# Fitting a nanobody to a Methanospirillum plasmid stabilization protein

The chemical problem at this site is one of mixed character. A binder has to cover hydrophobic side chains on a few strands while also satisfying the polar groups of the neighboring loops and helices, and any polar group it buries without a partner costs energy. The target is a plasmid stabilization system protein from Methanospirillum, and the binder is a nanobody. All structures and outcomes here are computed, not measured.

Target sequence: MYTLHYSNHAKRALKNLDHQVGKRIYQILESIKENPRAHIEEMKRPKGAEILYKYRIGEYRVIMSLYDNELVVLVIDIGPRRIIYKKYGGKG

Starting nanobody: QVQLQESGGGLVQAGGSLRLSCAASGNTFSDKSMGWYRQAPGKEREFVAAIYDNGLTRYADSVKGRFTISRDNAKNTVYLQMNSLKPEDTAVYYCASDFLRYWGQGTQVTVSS

The predicted pose of the binder on its target:
């Protein structure tokens, strides 16, 4: 079973969401940590960038990194689709 | 706007060590993911190491166990300690911020046999 870690940025992003949306996202992330690779997709990134993963929750995207040997999911960012793809995405 | 200045590159014999530094200007260093990338002649830029704002680190397989990334938020500086250097580590090393949004001019590392 993986453990969830949040970047400081991701914690602030979750806190700044509408309360019901933030609670739902938190609960969904707690549920997928048992087998994160069954739920997440690799994000298209610029060449040479580290590998990141995304998970879709409605209009929101959760950006994650995986540490398979340590069984850690690092939540890096949470936000609306357009903002997330602008920040992390490759050529569209 | 973030400005990044790398230093500490040079010529070193195989098996040697170097420590790279990257000084960041700006007030939000502690809020940013920082990383090192490198580019050898004729090759694409490749990821070397990252350190996130919560202190977690990540390394490319080719450097794991030999390189260590660290940060000093009081000095707005990120470091790359490079041990057991190989000729294959020869490249220009770039400091980057915020998942490649900002990056520096680079510092040359040359490892001779």
């Amino acid at each position: 079973m993986y453990t969830l870690h949040y970047s400081n940025h991701a914690k602030r992003a979750l806190k700044n969401l509408d309360h019901q949306v933030g609670k739902r996202i938190y609960q969904i992330l707690e549920s997928i940590k048992e087998n994160p690779r069954a739920h997440i997709e690799e994000m298209k990134r610029p060449k040479g960038a580290e590998i990141l993963y995304k998970y879709r929750i409605g209009e929101y995207r959760v950006i994650m990194s995986l540490y398979d040997n340590e069984l850690v999911v690092l939540v890096i960012d949470i936000g609306p689709r357009r903002i997330i793809y602008k920040k992390y995405g490759g050529k569209g | 706007q973030v400005q990044l200045q790398e230093s500490g590159g040079g010529l070193v014999q195989a098996g040697g060590s170097l420590r790279l530094s990257c000084a960041a200007s700006g007030n939000t260093f502690s809020d940013k993911s920082m990383g090192w990338y490198r580019q050898a002649p004729g090759k694409e830029r490749e990821f070397v190491a990252a350190i996130y704002d919560n202190g977690l680190t990540r390394y490319a397989d080719s450097v794991k166990g030999r390189f260590t990334i660290s940060r000093d938020n009081a000095k707005n500086t990120v470091y790359l300690q490079m041990n057991s250097l190989k000729p294959e580590d020869t490249a220009v090393y770039y400091c980057a911020s915020d998942f490649l949004r900002y990056w520096g001019q680079g510092t040359q590392v040359t490892v001779s046999s």

Numbering runs sequentially along each chain and follows no antibody scheme. In the starting model, the binder's CDR2 lies across the target's strands and reaches the helix that begins at N8. CDR3 sets F99 against target L52, I76 and Y88, while the framework meets the target loop from K47 to E50. Each variant is made from the running best and compared with it.

## The strand face and its surroundings

Carrying R58K, the nanobody is probably a stronger binder than the starting design. The lysine does what the arginine did in CDR2, hydrogen bonding to target S65 and the L66 backbone and lying against Y67. Elsewhere, binder Y37 picks up target A49 and binder L56 lets go of target H5. These shifts do not clearly explain the gain, but R58K is carried forward.

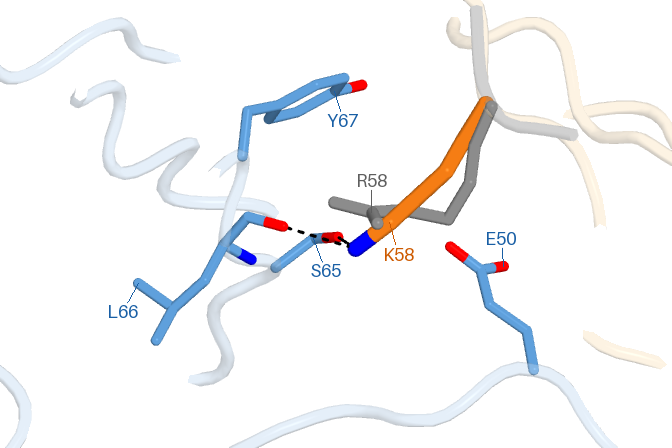
R58K beside target S65, L66 and Y67, with the old side chain in gray, the new one in orange and target residues in blue. Each close-up shows one of several predicted models, with close polar atoms joined by dashes; only those that persist from model to model count as bonds in the text.

Y52R with F99I is a probable impairment. Binder Y52 hydrogen bonds to target E50 and covers L74 and I76. The arginine forms a salt bridge with E50 and a hydrogen bond to S65, but leaves I76. Meanwhile, the isoleucine keeps no steady contact where F99 met target L52, I76 and Y88. Lost hydrophobic cover is a plausible cause, though either edit could be responsible.

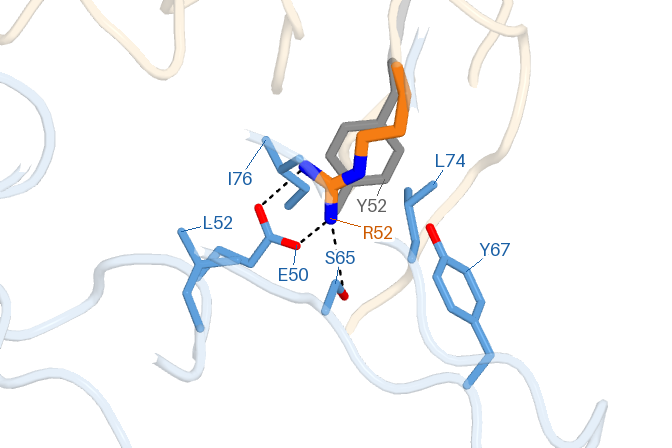
Y52R among target E50, S65, L74 and I76.

Computationally, the binder carrying D31E and F99I compares unfavorably with the running best. In CDR1, the longer glutamate only grazes target R12, where the aspartate made a salt bridge. I99 reaches target Y88 but misses L52 and I76, which suggests that a short, branched side chain cannot span this patch as a phenyl ring does.

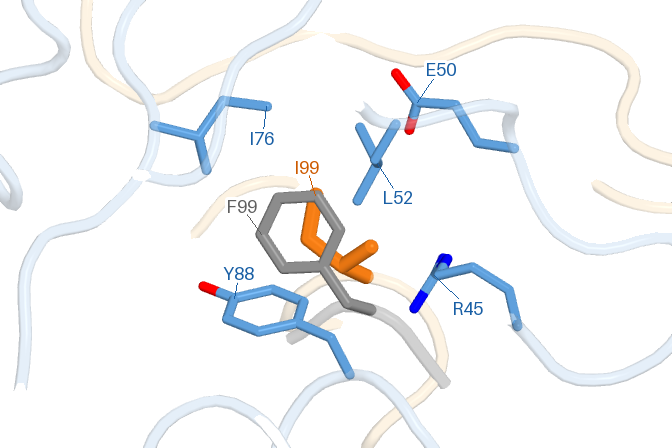
F99I facing target L52, I76 and Y88.

## CDR2 and the start of the helix

Put simply, D53Y is predicted to make the binder stick far less tightly. Binder D53 nestles against target S7 and N8 and hydrogen bonds to the backbone of N8 and H9. The first turn of a helix exposes amide NH groups, which suit a small carboxylate well. Tyrosine is bulky and uncharged, and the variant cannot be placed on the target with confidence.

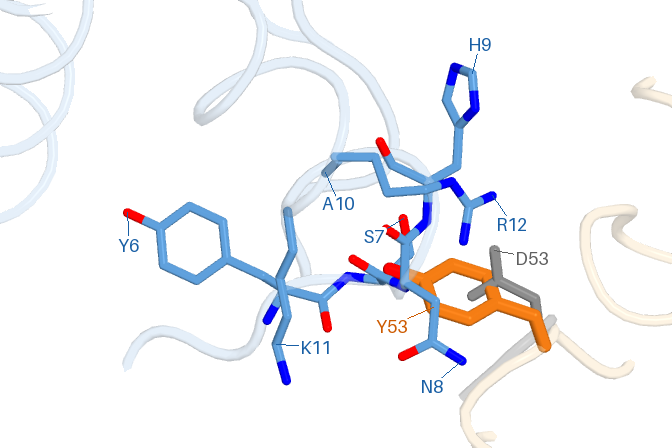
D53Y laid onto the earlier design's pose, near target S7, N8 and H9.

The variant with D53S and D98P is expected to associate far less readily than the running best, and it too has no reliable pose. Serine removes the carboxylate at the helix. Proline removes the binder's salt bridge from D98 to target K87 and may also constrain CDR3. Their costs cannot be separated here.

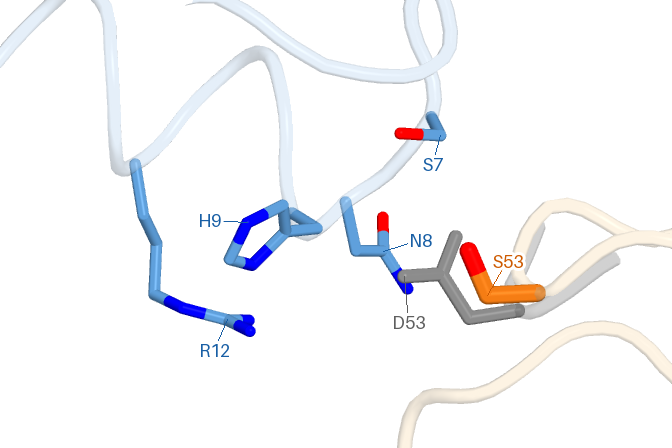
D53S near target S7, N8, H9 and R12.

With Y52R and K58E, the nanobody is probably a much weaker binder. The prediction settles on no trustworthy complex, so there are no new contacts to read. Besides removing the ring over target L74 and I76, the pair puts a negative charge near target E50, where repulsion would be a reasonable expectation.

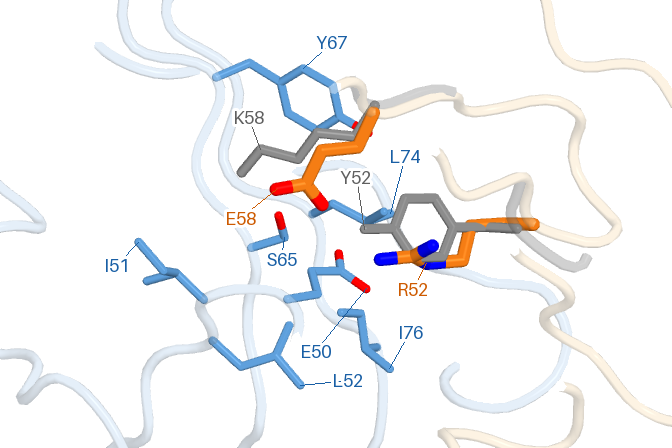
Y52R and K58E laid onto the earlier design's pose, with target E50, S65, Y67 and L74.

## Around the rim

L56R with L100W comes out as a probable wash. Binder R56 keeps the leucine's contact with target L74 and adds Y67 and a salt bridge to E70. Binder W100 spreads from target A49 onto R45, P46 and L52, and hydrogen bonds to the Y88 backbone. However, binder N54 loses its bond to the target Y6 backbone. The larger footprint brings no predicted advantage, and neither edit is kept.

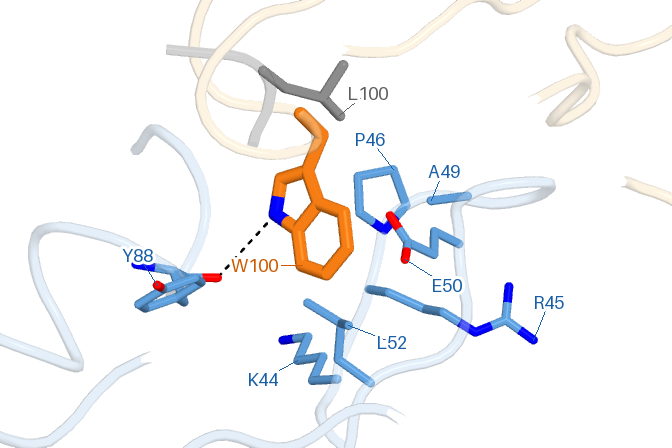
L100W among target R45, P46, A49, L52 and Y88.

In the calculation, the binder carrying N54R fares far worse than the running best. The arginine preserves the asparagine's hydrogen bond to the target Y6 backbone and its contact with S7, but brings a positive charge close to target K11. Binder Y52 also loses target E50, and binder D53 loses its backbone bond to target N8. My inference is that charge repulsion and extra bulk unsettle CDR2.

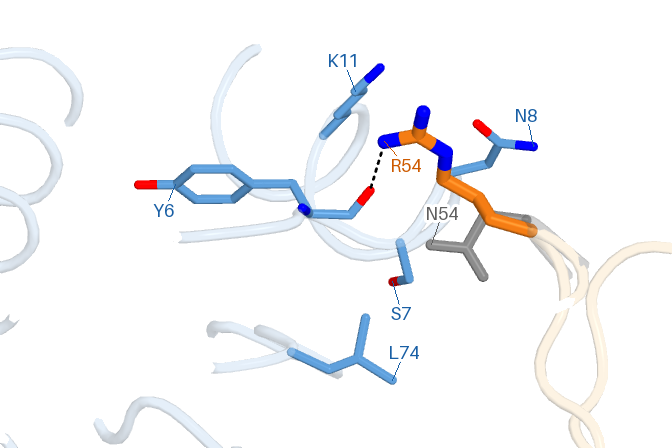
N54R near target Y6, S7 and K11.

A50N with R101K should, by prediction, make the binder stick more tightly. Binder position 50 only brushes target E50 as either alanine or asparagine, and position 101 has no steady contact before or after. Binder Y52 even loses some packing against target E50. The contacts do not explain the improvement, and neither edit can be credited alone. Both join R58K in the running best.

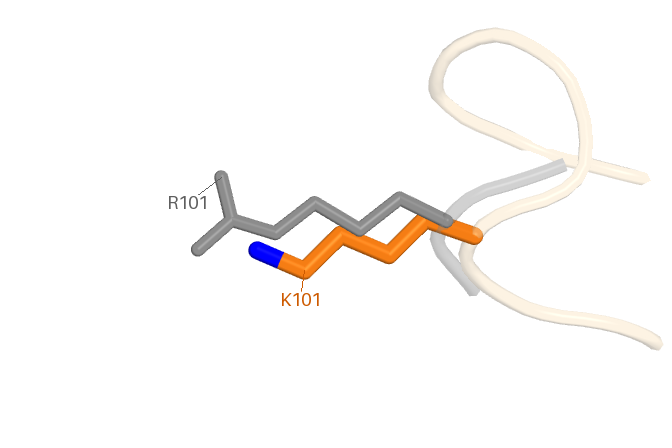
R101K, with no target residue close enough to be drawn.

## CDR2 and the hydrophobic patches

The target is predicted to associate far less readily with the variant bearing Y52H and D53S. Binder Y52, which now hydrogen bonds to both target E50 and S65, gives way to a histidine that touches S7 and L74 but makes neither bond and misses I76. Binder S53 scarcely reaches target S7 and leaves the helix backbone unbonded. Binder N54 and T57 also lose their bonds to target Y6 and Y67, so the disturbance runs along the loop.

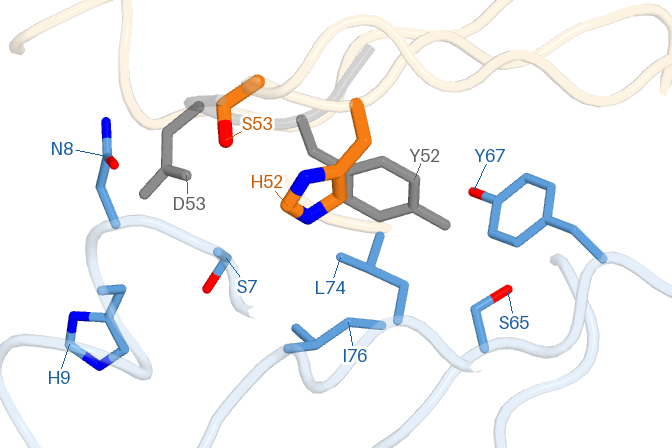
Y52H and D53S with target S7, N8, H9, L74 and I76.

Carrying Y52R and N54M, the nanobody is again likely to be a far weaker binder. This time R52 bridges to target E50 and keeps both L74 and I76, so uncovering I76 cannot be the whole story for arginine variants. Methionine has no side-chain donor for the target Y6 backbone and rests against H5 instead. The backbone bond from binder D53 to target N8 goes too, as does the salt bridge from binder E44 to target K47.

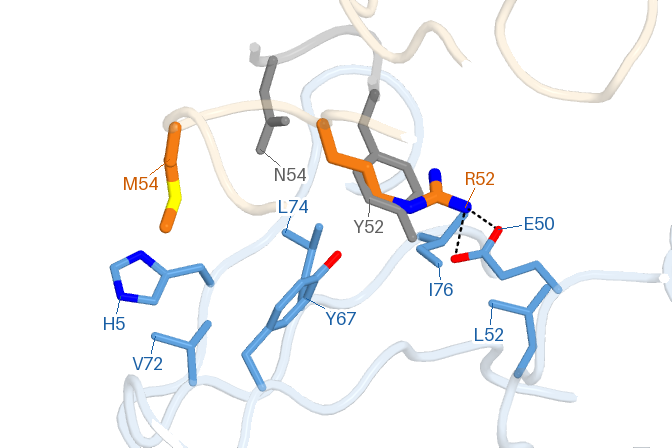
Y52R and N54M with target H5, E50, L74 and I76.

K58R, which restores the original residue, is a probable impairment. The arginine retains the lysine's contacts with target S65, L66 and Y67 and even adds a salt bridge to E50, while binder Y37 loses target A49. The contacts offer no clear reason for the decline, but the preference for lysine now holds in two backgrounds.

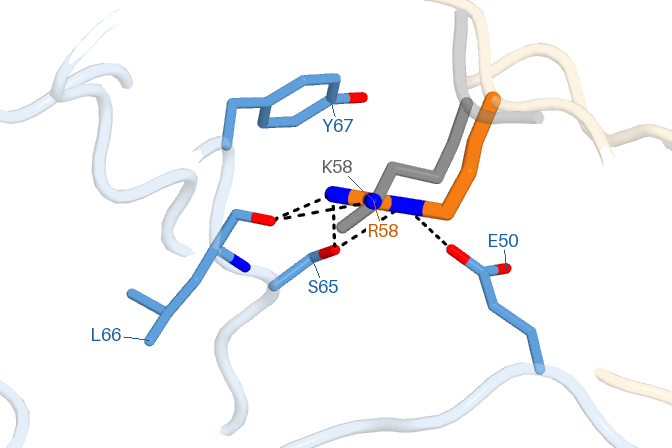
K58R beside target E50, S65, L66 and Y67.

As modelled, the binder with N54M and F99L binds less favorably than the running best. M54 touches target S7 and L74 but gives up the Y6 hydrogen bond. L99 keeps target Y88 and gains a backbone bond to R45, yet loses L52 and I76, much as isoleucine did. The salt bridge from binder D98 to target K87 also disappears. Either edit could account for the result.

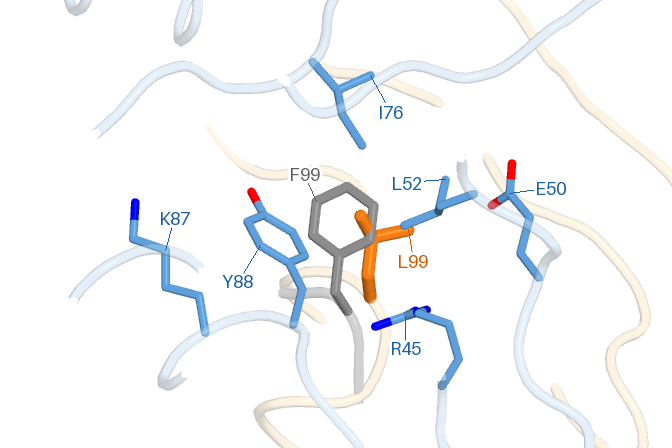
F99L with target R45, L52, I76 and Y88.

In plain terms, D53P with F99W is expected to loosen binding greatly. No dependable pose emerges. Proline has neither the carboxylate nor the backbone NH that aspartate offers the helix, and tryptophan may be too large for the space by target L52 and I76. Since another edit at binder position 53 is very costly by itself, this says little about tryptophan.

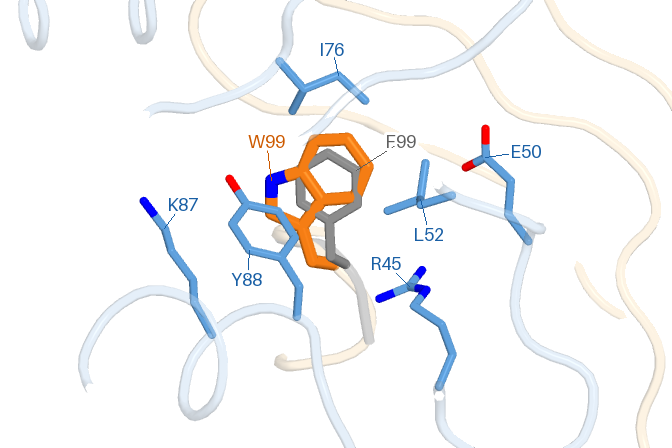
F99W near target L52, I76 and Y88.

The D53Q variant is predicted to associate far less readily than the running best. Glutamine can form hydrogen bonds, but here it merely skims target S7 and N8 and makes none to the helix backbone. Binder N54 slips from target Y6 and S7 to bond with H5. Polarity alone seems insufficient at position 53.

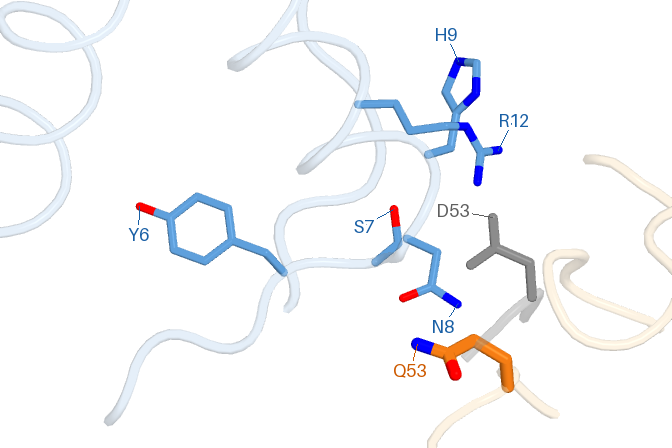
D53Q near target Y6, S7, N8 and H9.

## The three CDRs across the site

Carrying D31S, the nanobody is probably no different a binder from the running best. In this background, binder D31 makes only glancing contact with target R12, and serine does the same. The salt bridge seen earlier therefore looks dispensable, although the edit is not kept.

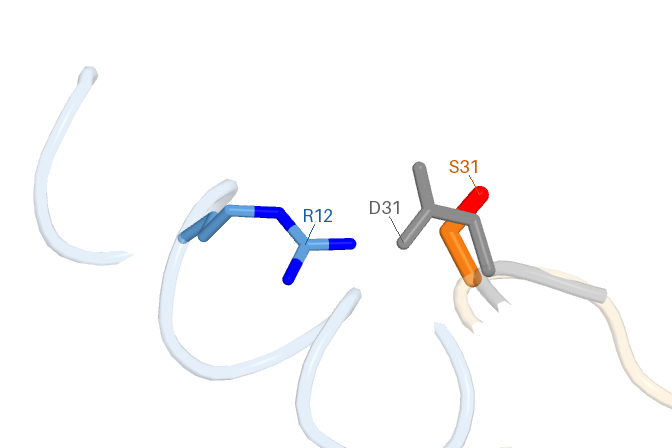
D31S beside target R12.

Y52R with F99Y is a probable impairment, and a large one. Binder R52 bridges to target E50 and hydrogen bonds to S65 and Y67, but leaves I76. Y99 holds only target Y88, perhaps because its hydroxyl is ill suited to L52 and I76. Binder N54, T57 and D98 lose their links to target Y6, Y67 and K87. The new polar contacts apparently do not make up for these losses.

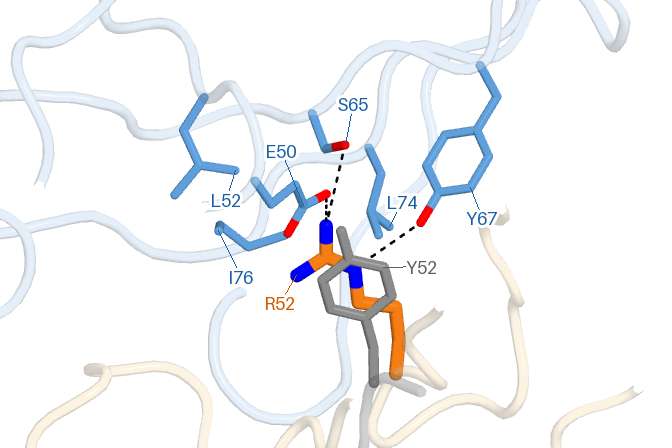
Y52R with target E50, S65, Y67, L74 and I76.

Computationally, the binder carrying K32S and L100G compares favorably with the running best. Binder position 32 has no steady target contact with either side chain, and glycine gives up the leucine's packing against target P46 and A49. The contacts from binder Y37 to target A49 and from binder D98 to target K87 also vanish. Glycine might let CDR3 relax, or removing the lysine might ease the approach to a basic surface, but the contacts establish neither. Both edits are carried forward.

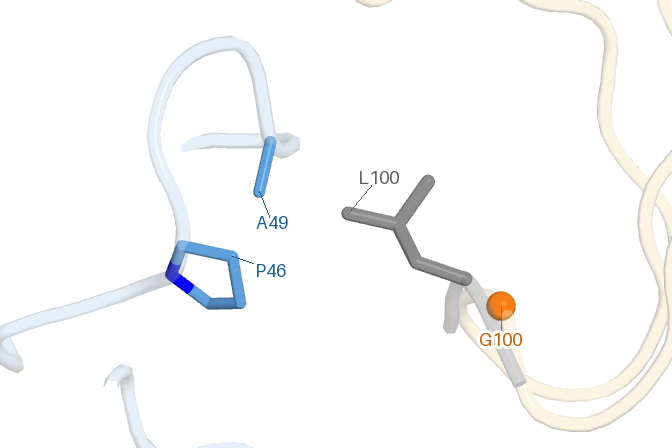
L100G beside target P46 and A49.

Put simply, D53E is predicted to make the binder stick far less tightly. Glutamate keeps the charge, the contact with target S7 and a bond to the N8 backbone, but no longer bonds to H9. Binder N54 loses target Y6 and S7, and binder T57 loses target Y67. One extra methylene appears enough to push CDR2 out of register.

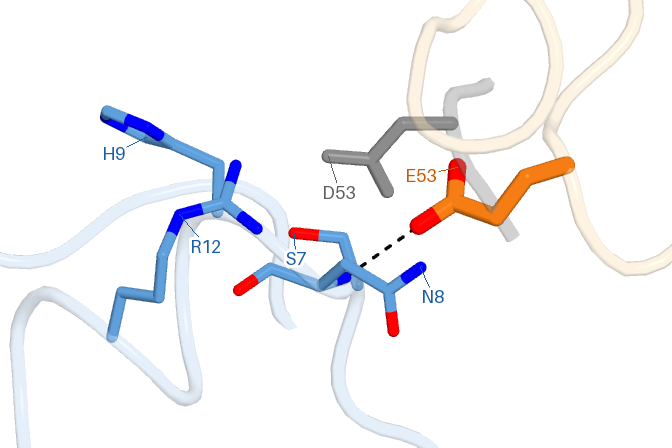
D53E near target S7, N8, H9 and R12.

## What this target wants

The best design overall carries K32S, A50N, R58K, L100G and R101K. It is predicted to bind far better than the starting nanobody, with a confidently modelled interface.

Final nanobody: QVQLQESGGGLVQAGGSLRLSCAASGNTFSDSSMGWYRQAPGKEREFVANIYDNGLTKYADSVKGRFTISRDNAKNTVYLQMNSLKPEDTAVYYCASDFGKYWGQGTQVTVSS

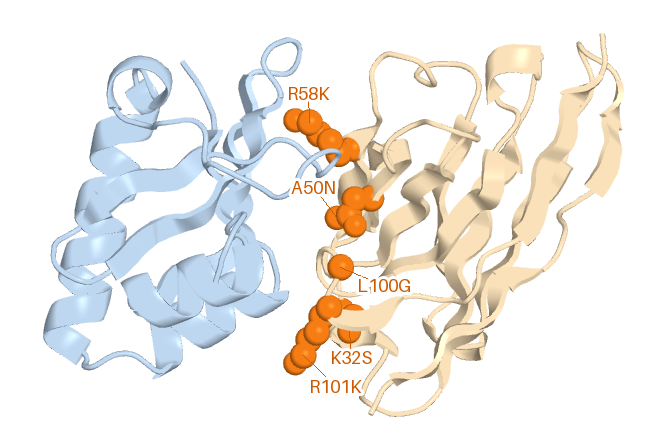
The final complex, with the target in pale blue, the binder in pale orange and side chains that differ from the start as orange spheres.

Above all, the predictions favor a closely fitted CDR2. Binder position 53 wants aspartate, whose length and charge suit the backbone of target N8 and H9. Tyrosine, glutamine and even glutamate are each very costly alone. Next door, asparagine at 54 bonds to the target Y6 backbone, and arginine is best avoided there, close to target K11. At 58, lysine is preferred to arginine against target S65, L66 and Y67.

The predictions also favor keeping binder Y52 over target L74 and I76, with its hydrogen bond to E50, and binder F99 against target L52, I76 and Y88. Every variant that replaces either ring fares worse, though each includes a second edit. Backbone bonds from binder T57 to target Y67 and from binder F47 to target G48 persist from the start to the final design, but are not tested directly.

The rim looks more forgiving. Binder position 31 tolerates serine, and position 100 can do without a side chain, at least alongside K32S. The predictions give no reason to chase extra salt bridges or bulk, and they favor leaving the fit at the helix and the hydrophobic patches undisturbed.